The target is a DUF3630 family protein from Gammaproteobacteria.

Its sequence: MINMDFTTKGGIVTLDDFHIDEKQPLENFLEVLKKDMLQVEFPGGFLLDIGWRPSFNIQGGFYVSLIKDYDWGAPMFSDSASNIELLKLKISEAINLL

Our starting antibody Fv, numbered sequentially along each chain: VH: QVQLVQSGAEVKKPGSSVKVSCKASGGTTNRYIVSWVRQAPGQGLEYLGWISLLFGTPKYNEKFKGRVTITADKSTSTAYMELSSLRSEDTAVYYCARSEKSSGLRLSLEYWGQGTMVTVSS VL: DVVMTQSPLSLPVTLGQPASISCRSSQSLVNSRGIELFYWFQQRPGQSPRRLIYKVSELDSGVPDRFSGSGSGTDFTLKISRVEAEDVGVYYCMQSIRATPTFGQGTKLEIK

Predicted structure:
């Protein structure tokens, strides 16, 4: 799992395929870089959704979405990140909307 | 394999309320959604709303907001739909449905209950 | 609300002949992850609906391969390559891109 605490806003991790050693290059984890990497659900019908696109392609990037009531057509937050440090910043930015 | 078993048929008078239950078995995830759909005789499918069993948070179709109440008991894997101020046009088969898929497929209605006939007659 | 429009609403077919059902959505059904949230359901007489197809073209387990789904964006098609007697029923398209899923009107498939 990514090294972050989701419990401060009551988040519960409902999917965790984020099996990456943050101390190593992403190239070593290419088979983990897929559309469904991490999902965290929060009280009030919020879903934080993290994946990598294109799957299994080092030239891709992380995508961060915050969705209310599974309304995928109108995300509250949508951004991308090329590395884990930036990903953590984008996740924090999304969670601050709660 | 998920199974959804609903409560039995009901005959109701106009102005009353009905509460239908939907008990799941065979599912293993606590993040699933239970959806409610109805079908009047000879008519199409109409979505009422859903509830997350994880947090007990419902979402309603605005057409029914104020008359429909969706609740859940996570410990028994049972969802409930209550429709108040019943009218004759509420006569329908009421279905529960859910998905075991994660990702964006949680509202995809993979598994369906057997349906509960609710008849509203004076 | 996303409006789902099916055509035709009534579809008489001779046994062994192909059948085709169209569905159009009032907006794109592609989510932020590139997944199209579009489905086909079958309801045989006196039965609960059954999901046939998810993500436009993916057949559910136990669905015969004479069924196929295609389309993208706002235009989608369900095809049955050779209609069998057990295929009688009503077919519904559905979207789940928004908070409240919506269905098409249904297409009643009948054997001539």
């Amino acid at each position: 799992m990514i090294n972050m605490d989701f419990t401060t806003k009551g988040g519960i991790v409902t999917l965790d395929d984020f099996h990456i050693d943050e101390k190593q290059p992403l190239e070593n984890f290419l088979e983990v870089l897929k559309k469904d990497m991490l999902q965290v659900e929060f009280p009030g019908g919020f879903l934080l959704d993290i994946g990598w696109r294109p799957s299994f392609n080092i030239q891709g990037g992380f995508y961060v979405s915050l969705i209310k009531d599974y309304d995928w057509g109108a995300p509250m937050f949508s951004d991308s990140a090329s590395n884990i440090e930036l990903l953590k910043l984008k996740i924090s930015e999304a969670i601050n909307l709660l | 394999q998920v199974q959804l078993v609903q409560s039995g048929a009901e005959v109701k008078k106009p102005g009353s309320s009905v509460k239908v239950s939907c008990k799941a078995s065979g599912g293993t995830t606590n993040r699933y959604i239970v959806s409610w759909v109805r079908q009047a005789p000879g008519q199409g499918l109409e979505y009422l709303g859903w509830i997350s069993l994880l947090f007990g948070t419902p979402k309603y179709n605005e057409k029914f907001k104020g008359r429909v109440t969706i609740t859940a008991d996570k410990s028994t894997s049972t969802a409930y739909m209550e429709l108040s101020s019943l009218r004759s046009e509420d006569t329908a088969v009421y279905y529960c449905a859910r998905s075991e898929k994660s990702s964006g497929l949680r509202l995809s209605l993979e598994y369906w209950g057997q349906g509960t006939m609710v008849t509203v007659s004076s | 609300d996303v409006v789902m429009t099916q055509s035709p609403l009534s579809l008489p077919v001779t046994l062994g002949q192909p059948a085709s059902i169209s569905c159009r959505s009032s907006q794109s059904l592609v989510n932020s992850r590139g997944i199209e949230l579009f489905y086909w359901f079958q309801q045989r007489p006196g039965q609960s609906p059954r999901r046939l197809i998810y993500k436009v073209s993916e057949l559910d387990s136990g669905v015969p391969d004479r069924f196929s789904g295609s389309g993208s964006g706002t235009d989608f098609t369900l095809k049955i390559s050779r209609v069998e007697a057990e295929d009688v029923g009503v077919y519904y398209c559905m979207q789940s891109i928004r908070a409240t899923p919506t269905f098409g009107q249904g297409t009643k498939l009948e054997i001539k």

Every structure and binding outcome that follows comes from a model, and none has been measured.

## Trial 1: L:R98L and L:A99K

We begin in the light chain's CDR-L3, with L:R98L and L:A99K. The predicted interaction loses a great deal of strength against the parent sequence, our best design so far, so we drop the pair. L:R98 forms a salt bridge with D71 in a target loop, and L:A99 rests against that same aspartate. Leucine cannot pair with the charge, and lysine may be too long for alanine's place, but the variant has no reliable pose to tell us which matters.

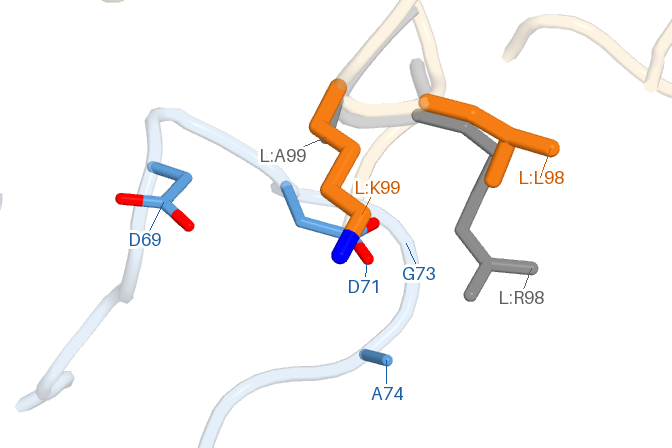
Here are L:R98L and L:A99K near target D69 and D71, with old side chains gray, new ones orange and target residues blue. Throughout, dashed lines are the polar contacts of just the one model drawn; some don't hold up in repeat predictions, and the text doesn't count them.

## Trial 2: H:R106T

Now take H:R106T, in the heavy chain's CDR-H3. Its affinity is estimated to be close to that of the parent sequence, which we keep. Arginine hydrogen-bonds to target Q39, forms a salt bridge with E41 and leans on Y70. Threonine retains only the Y70 contact, so those polar interactions may do little more than repay the cost of shedding water.

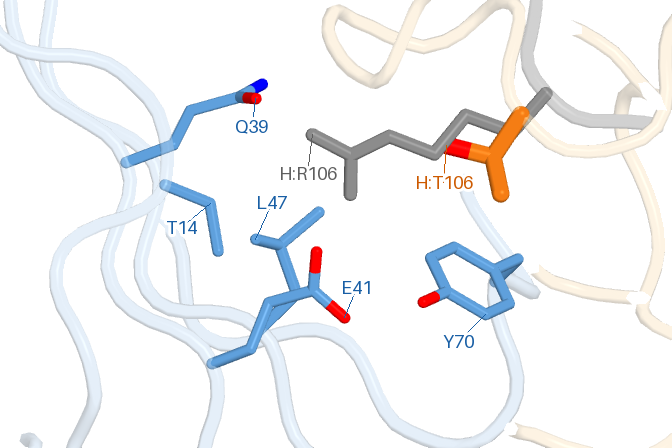
H:R106T is shown with target Q39, E41 and Y70.

## Trial 3: H:S102D

In the same loop, H:S102D ties with the parent sequence on predicted affinity and is not adopted. Serine only grazes target Q39, while aspartate puts a negative charge near target D36. You might expect repulsion, but any penalty appears small, perhaps because water screens the charges.

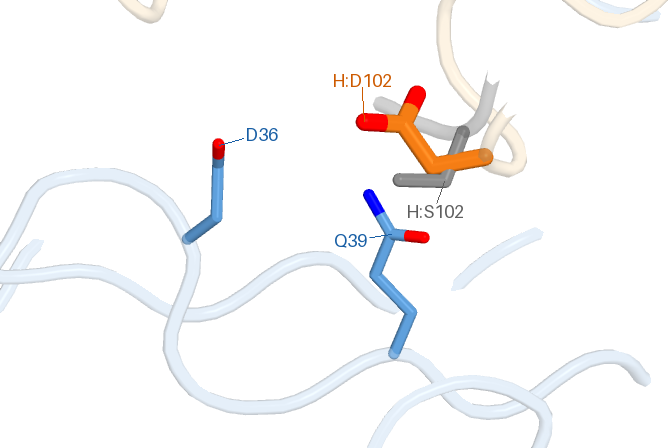
H:S102D appears beside target D36 and Q39.

## Trial 4: H:T57H

H:T57H, in CDR-H2, yields a binder predicted to grip the target more firmly than the parent sequence does. Threonine hardly reaches target G44. Histidine lies against G44 and G45 and hydrogen-bonds to D69, which also gains a contact with L:A99. Glycines leave the backbone exposed, and that plausibly suits a flat ring with a polar edge. We carry this mutation forward.

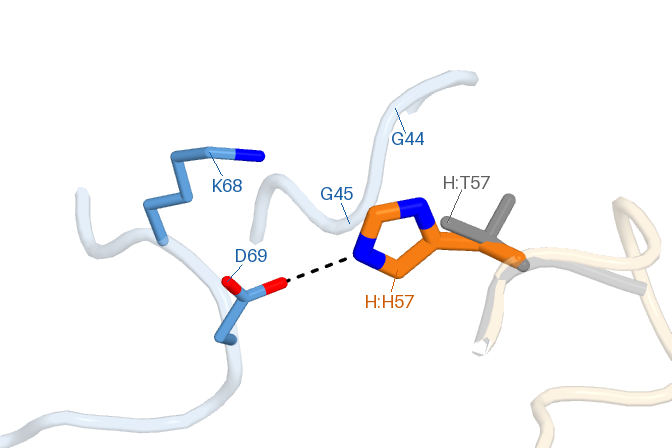
We see H:T57H with target G44, G45 and D69.

## Trial 5: L:L37Y

What L:L37Y produces, in CDR-L1, is far weaker predicted binding than the parent sequence has, so leucine stays. That leucine sits against target W72. A larger, more rigid tyrosine may crowd the tryptophan, although the variant cannot be placed with enough confidence to show this.

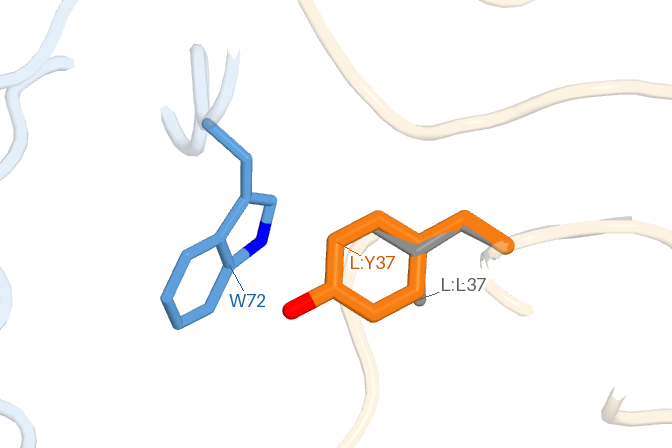
L:L37Y is drawn beside target W72, with the variant laid onto the earlier design's pose.

## Trial 6: H:R106K and H:L107Y

Back in CDR-H3, we combine H:R106K and H:L107Y. The modelled interaction loses strength against the parent sequence, and we keep neither. Both positions still touch target Y70, but lysine gives up arginine's links to T14, Q39 and E41. The tyrosine's hydrogen bond to the target's D69 backbone and a new contact between H:R31 and target T14 do not compensate. Since threonine is tolerated at H:106, we might suspect the bulkier tyrosine, though this trial cannot separate them.

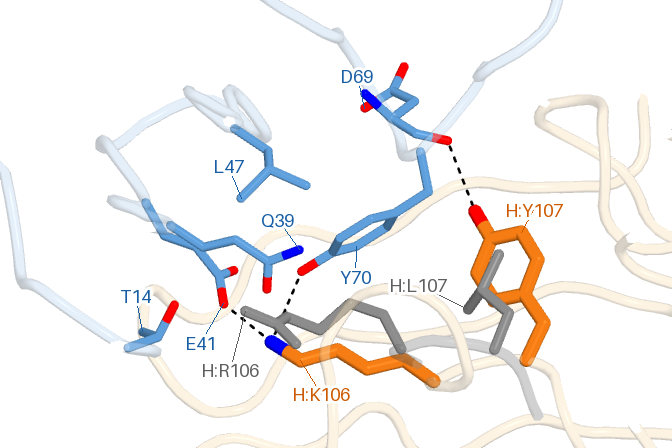
H:R106K and H:L107Y appear with target T14, Q39, E41, D69 and Y70.

## Trial 7: H:H57F and L:L37M

Against the parent sequence, the variant with H:H57F and L:L37M loses on predicted affinity and is set aside. Phenylalanine still meets target G44 but loses G45 and the hydrogen bond to D69. Elsewhere, L:A99 leaves target D69, and L:R33 gains a hydrogen bond to the target's K35 backbone. Methionine preserves the contact with target W72, so histidine's missing polar edge is a plausible cause, without ruling out a cost from methionine.

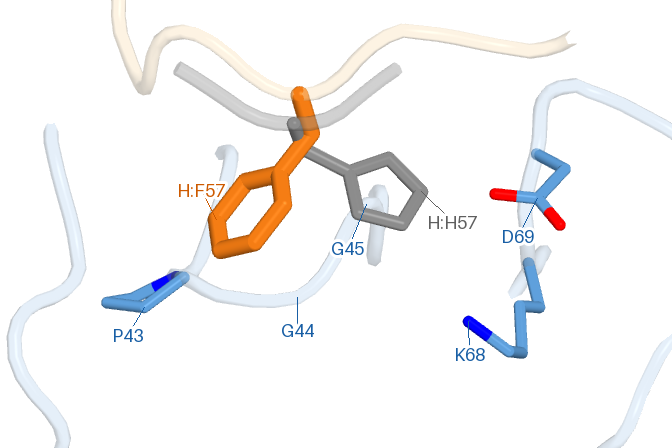
H:H57F is shown against target G44, G45 and D69.

## Trial 8: H:V34F and H:H57T

Pairing H:V34F in CDR-H1 with the reversion H:H57T yields a binder expected to grip less firmly than the parent sequence, which stands. Neither valine nor phenylalanine at H:34 makes lasting contact with the target, and threonine surrenders histidine's hold on target G44, G45 and D69. That agrees with trial 4, though H:V34F could also act indirectly on the loop's shape.

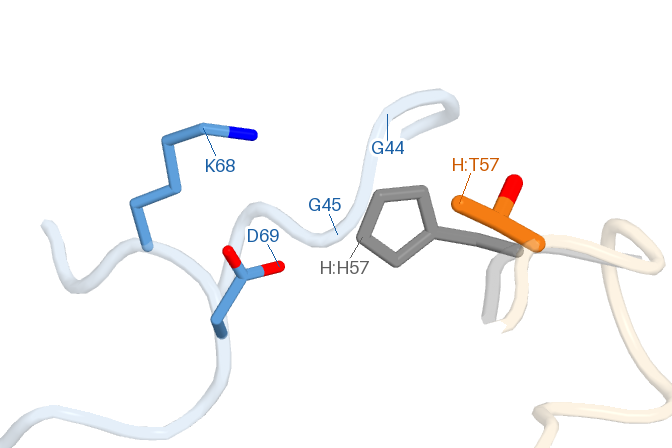
Here is H:H57T near target G44, G45 and D69.

## Trial 9: L:S32Y and L:A99R

Next come L:S32Y in CDR-L1 and L:A99R in CDR-L3. What they produce is far weaker computed binding than the parent sequence has, and we discard both. L:S32 hydrogen-bonds to target S65 and, through its backbone, to R53, while L:A99 nestles against target D69 and D71. Either site may lack room for a large side chain, but with no trustworthy pose, that remains a guess.

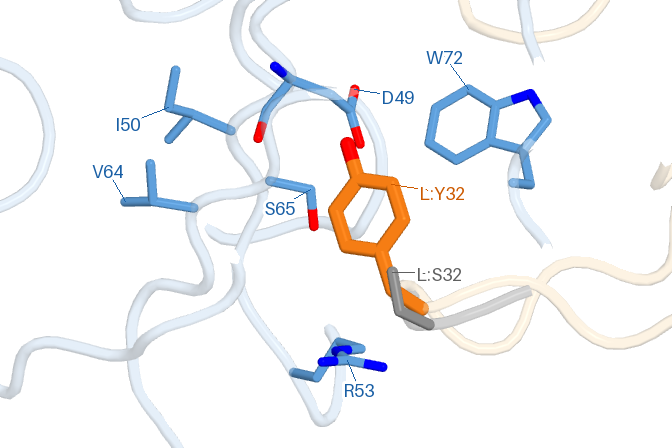
L:S32Y is drawn near target R53, S65 and W72, with the variant laid onto the earlier design's pose.

## Trial 10: L:I97L and L:R98P

With L:I97L and L:R98P, both in CDR-L3, the predicted interaction loses much of the parent sequence's strength, so neither stays. Leucine still contacts target W72 and G73, but the backbone-to-backbone hydrogen bond with G73 disappears. Proline forfeits the salt bridge to target D71 and merely brushes Y70 and D71. L:R33 gains a hydrogen bond to the target's K35 backbone, but the lost charge pair and a possibly distorted loop seem to count for more.

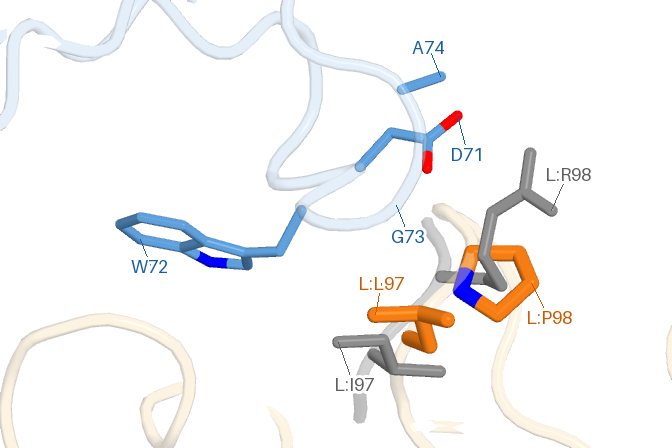
L:I97L and L:R98P appear along target D71, W72 and G73.

## Trial 11: H:L107W

For H:L107W, in CDR-H3, affinity is estimated to be lower than that of the parent sequence, so we retain leucine. Tryptophan keeps the contact with target Y70 and adds D69, yet neighbouring H:R106 loses its hydrogen bonds to target T14 and Q39. Together with trial 6, this suggests that a large ring here unsettles its surroundings, even as it touches more of the target.

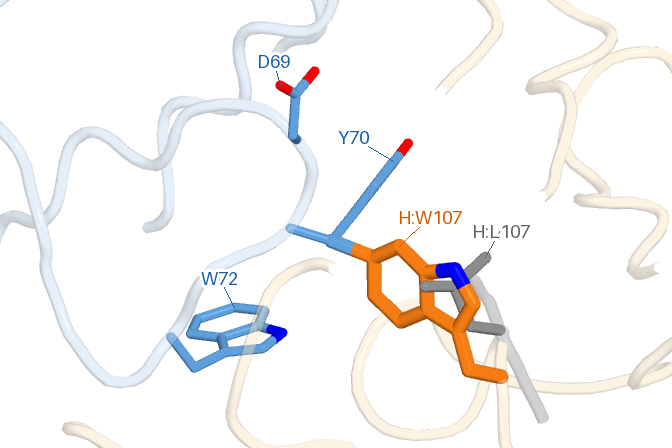
We see H:L107W with target D69, Y70 and W72.

## Trial 12: H:I33T and L:L37Y

Now we pair H:I33T in CDR-H1 with L:L37Y. This variant loses heavily to the parent sequence on predicted affinity and goes no further. Threonine, like isoleucine, contacts target Y70. Tyrosine, however, trades target W72 for D71 and G73, hydrogen-bonding to D71, and the antibody sits in a different pose. Trial 5 suggests that tyrosine alone could explain the loss, leaving threonine's effect unknown.

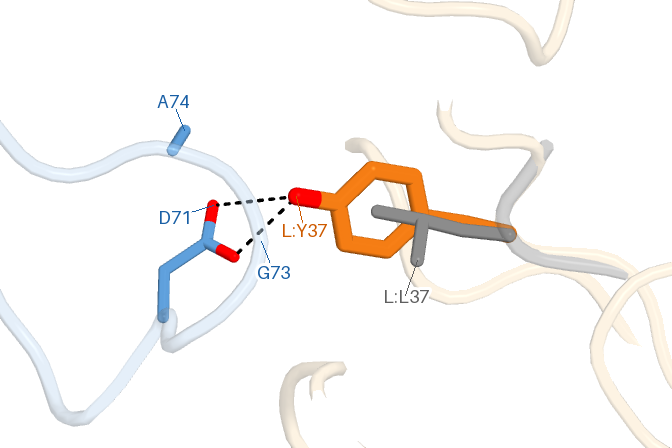
L:L37Y is shown near target D71 and G73, with the old binder laid onto the new pose.

## Trial 13: L:R33N

L:R33N, in CDR-L1, yields a binder modelled to grip about as firmly as the parent sequence, which remains in place. Arginine forms salt bridges with target D36 and D49 and lies against D49 and W72. Asparagine simply hydrogen-bonds to D49. Apparently the charge is dispensable, perhaps because a short neutral side chain costs less to desolvate and hold still.

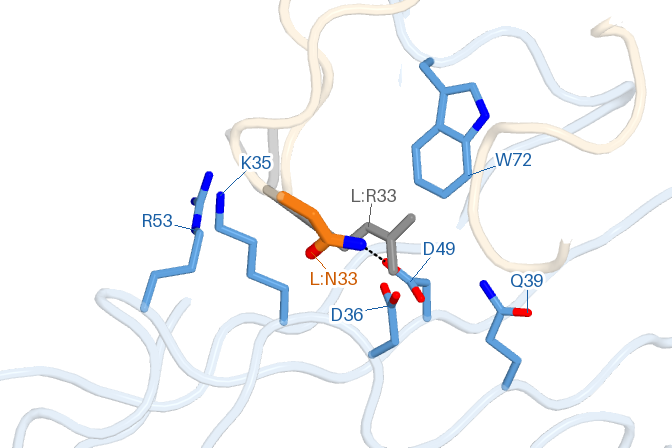
L:R33N appears with target D36, D49 and W72.

## Trial 14: H:R106H and L:R33K

What H:R106H and L:R33K produce together is tighter predicted binding than the parent sequence has. Histidine keeps target Y70 while letting go of T14, Q39 and E41. Lysine preserves the salt bridges to target D36 and D49 and the packing against D49 and W72, and it also touches K35 and hydrogen-bonds to its backbone. L:I97 gains packing against target G73 as well. Lysine's fit is a tempting explanation, but neither mutation is tested alone. We carry both forward.

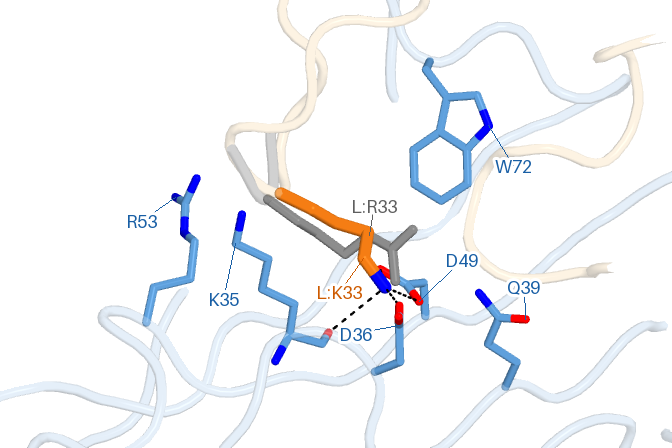
Here is L:R33K among target K35, D36, D49 and W72.

## Trial 15: L:S32N and L:L37Q

With L:S32N and L:L37Q in CDR-L1, the computed interaction roughly keeps the strength of the parent sequence, and we adopt neither. Asparagine retains the backbone hydrogen bond to target R53 and adds one to S65, which serine lacks in this parent. Glutamine takes over leucine's contact with target W72. Both sites seem to accept modestly sized polar residues, at least together.

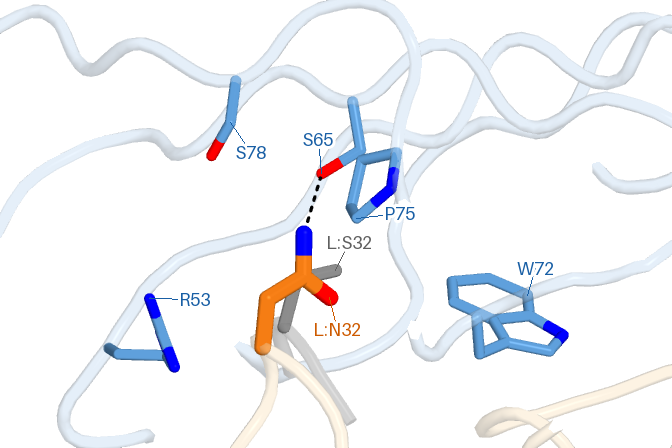
L:S32N is shown beside target R53 and S65.

## Trial 16: H:S102P

The affinity of the H:S102P variant is estimated to be close to that of the parent sequence, so serine stays in CDR-H3. It only skims target T14, L15 and Q39, whereas proline settles against L15. With aspartate also making little difference, this position looks peripheral.

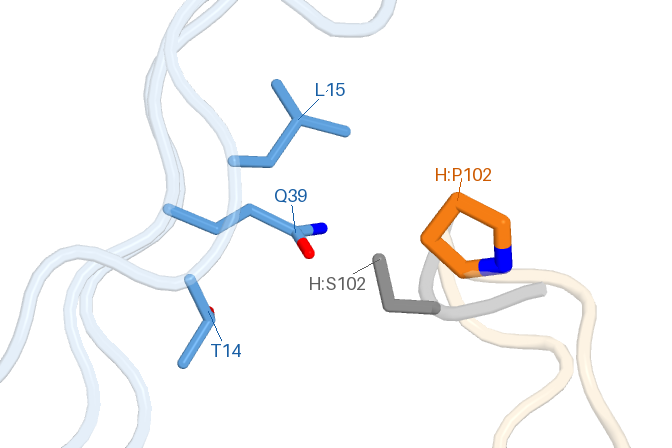
H:S102P appears near target T14, L15 and Q39.

## What this target wants

Our best design carries H:T57H, H:R106H and L:R33K. It is predicted to bind far better than the start, and its interface is modelled with confidence.

Its sequence: VH: QVQLVQSGAEVKKPGSSVKVSCKASGGTTNRYIVSWVRQAPGQGLEYLGWISLLFGHPKYNEKFKGRVTITADKSTSTAYMELSSLRSEDTAVYYCARSEKSSGLHLSLEYWGQGTMVTVSS VL: DVVMTQSPLSLPVTLGQPASISCRSSQSLVNSKGIELFYWFQQRPGQSPRRLIYKVSELDSGVPDRFSGSGSGTDFTLKISRVEAEDVGVYYCMQSIRATPTFGQGTKLEIK

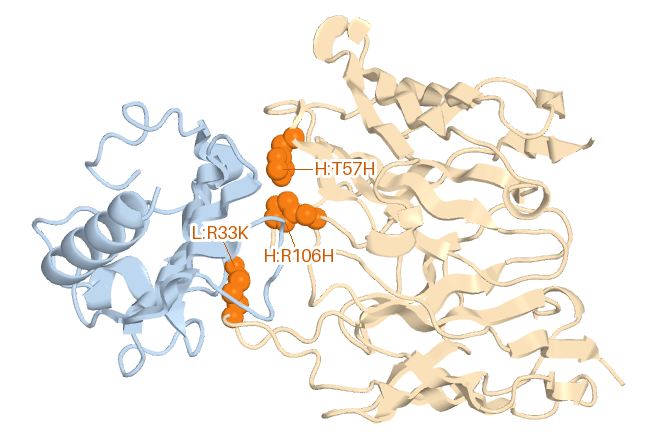
The whole final complex shows the target in pale blue, the binder in pale orange and the side chains that differ from the start as orange spheres.

So what should you take away? The predictions favor a binder that surrounds the target loop from D69 to G73. H:I33, H:W50, H:H106 and H:L107 gather around target Y70, while L:N31, L:L37 and L:I97 meet target W72, with L:I97 also pairing backbone to backbone. Positive side chains answer the loop's acids, H:K59 at D69 and L:R98 at D71. Alongside, H:L54 and H:F55 cover the region around target E41, although these, like H:W50, H:K59 and L:N31, are never varied.

The clearest preference is for histidine at H:57, a ring that can both lie on the target's glycines and hydrogen-bond to D69. Lysine at L:33, facing target D36 and D49, is favored in combination with histidine at H:106. Neither site appears to need arginine, and H:102 is permissive.

As for what to avoid, the predictions argue against tyrosine at L:37 and large aromatics at H:107, where leucine serves well. On the less certain evidence of paired mutations, they also favor keeping L:32 and L:99 compact, and leaving L:I97 and L:R98 in place to hold the target loop by its backbone and its charge.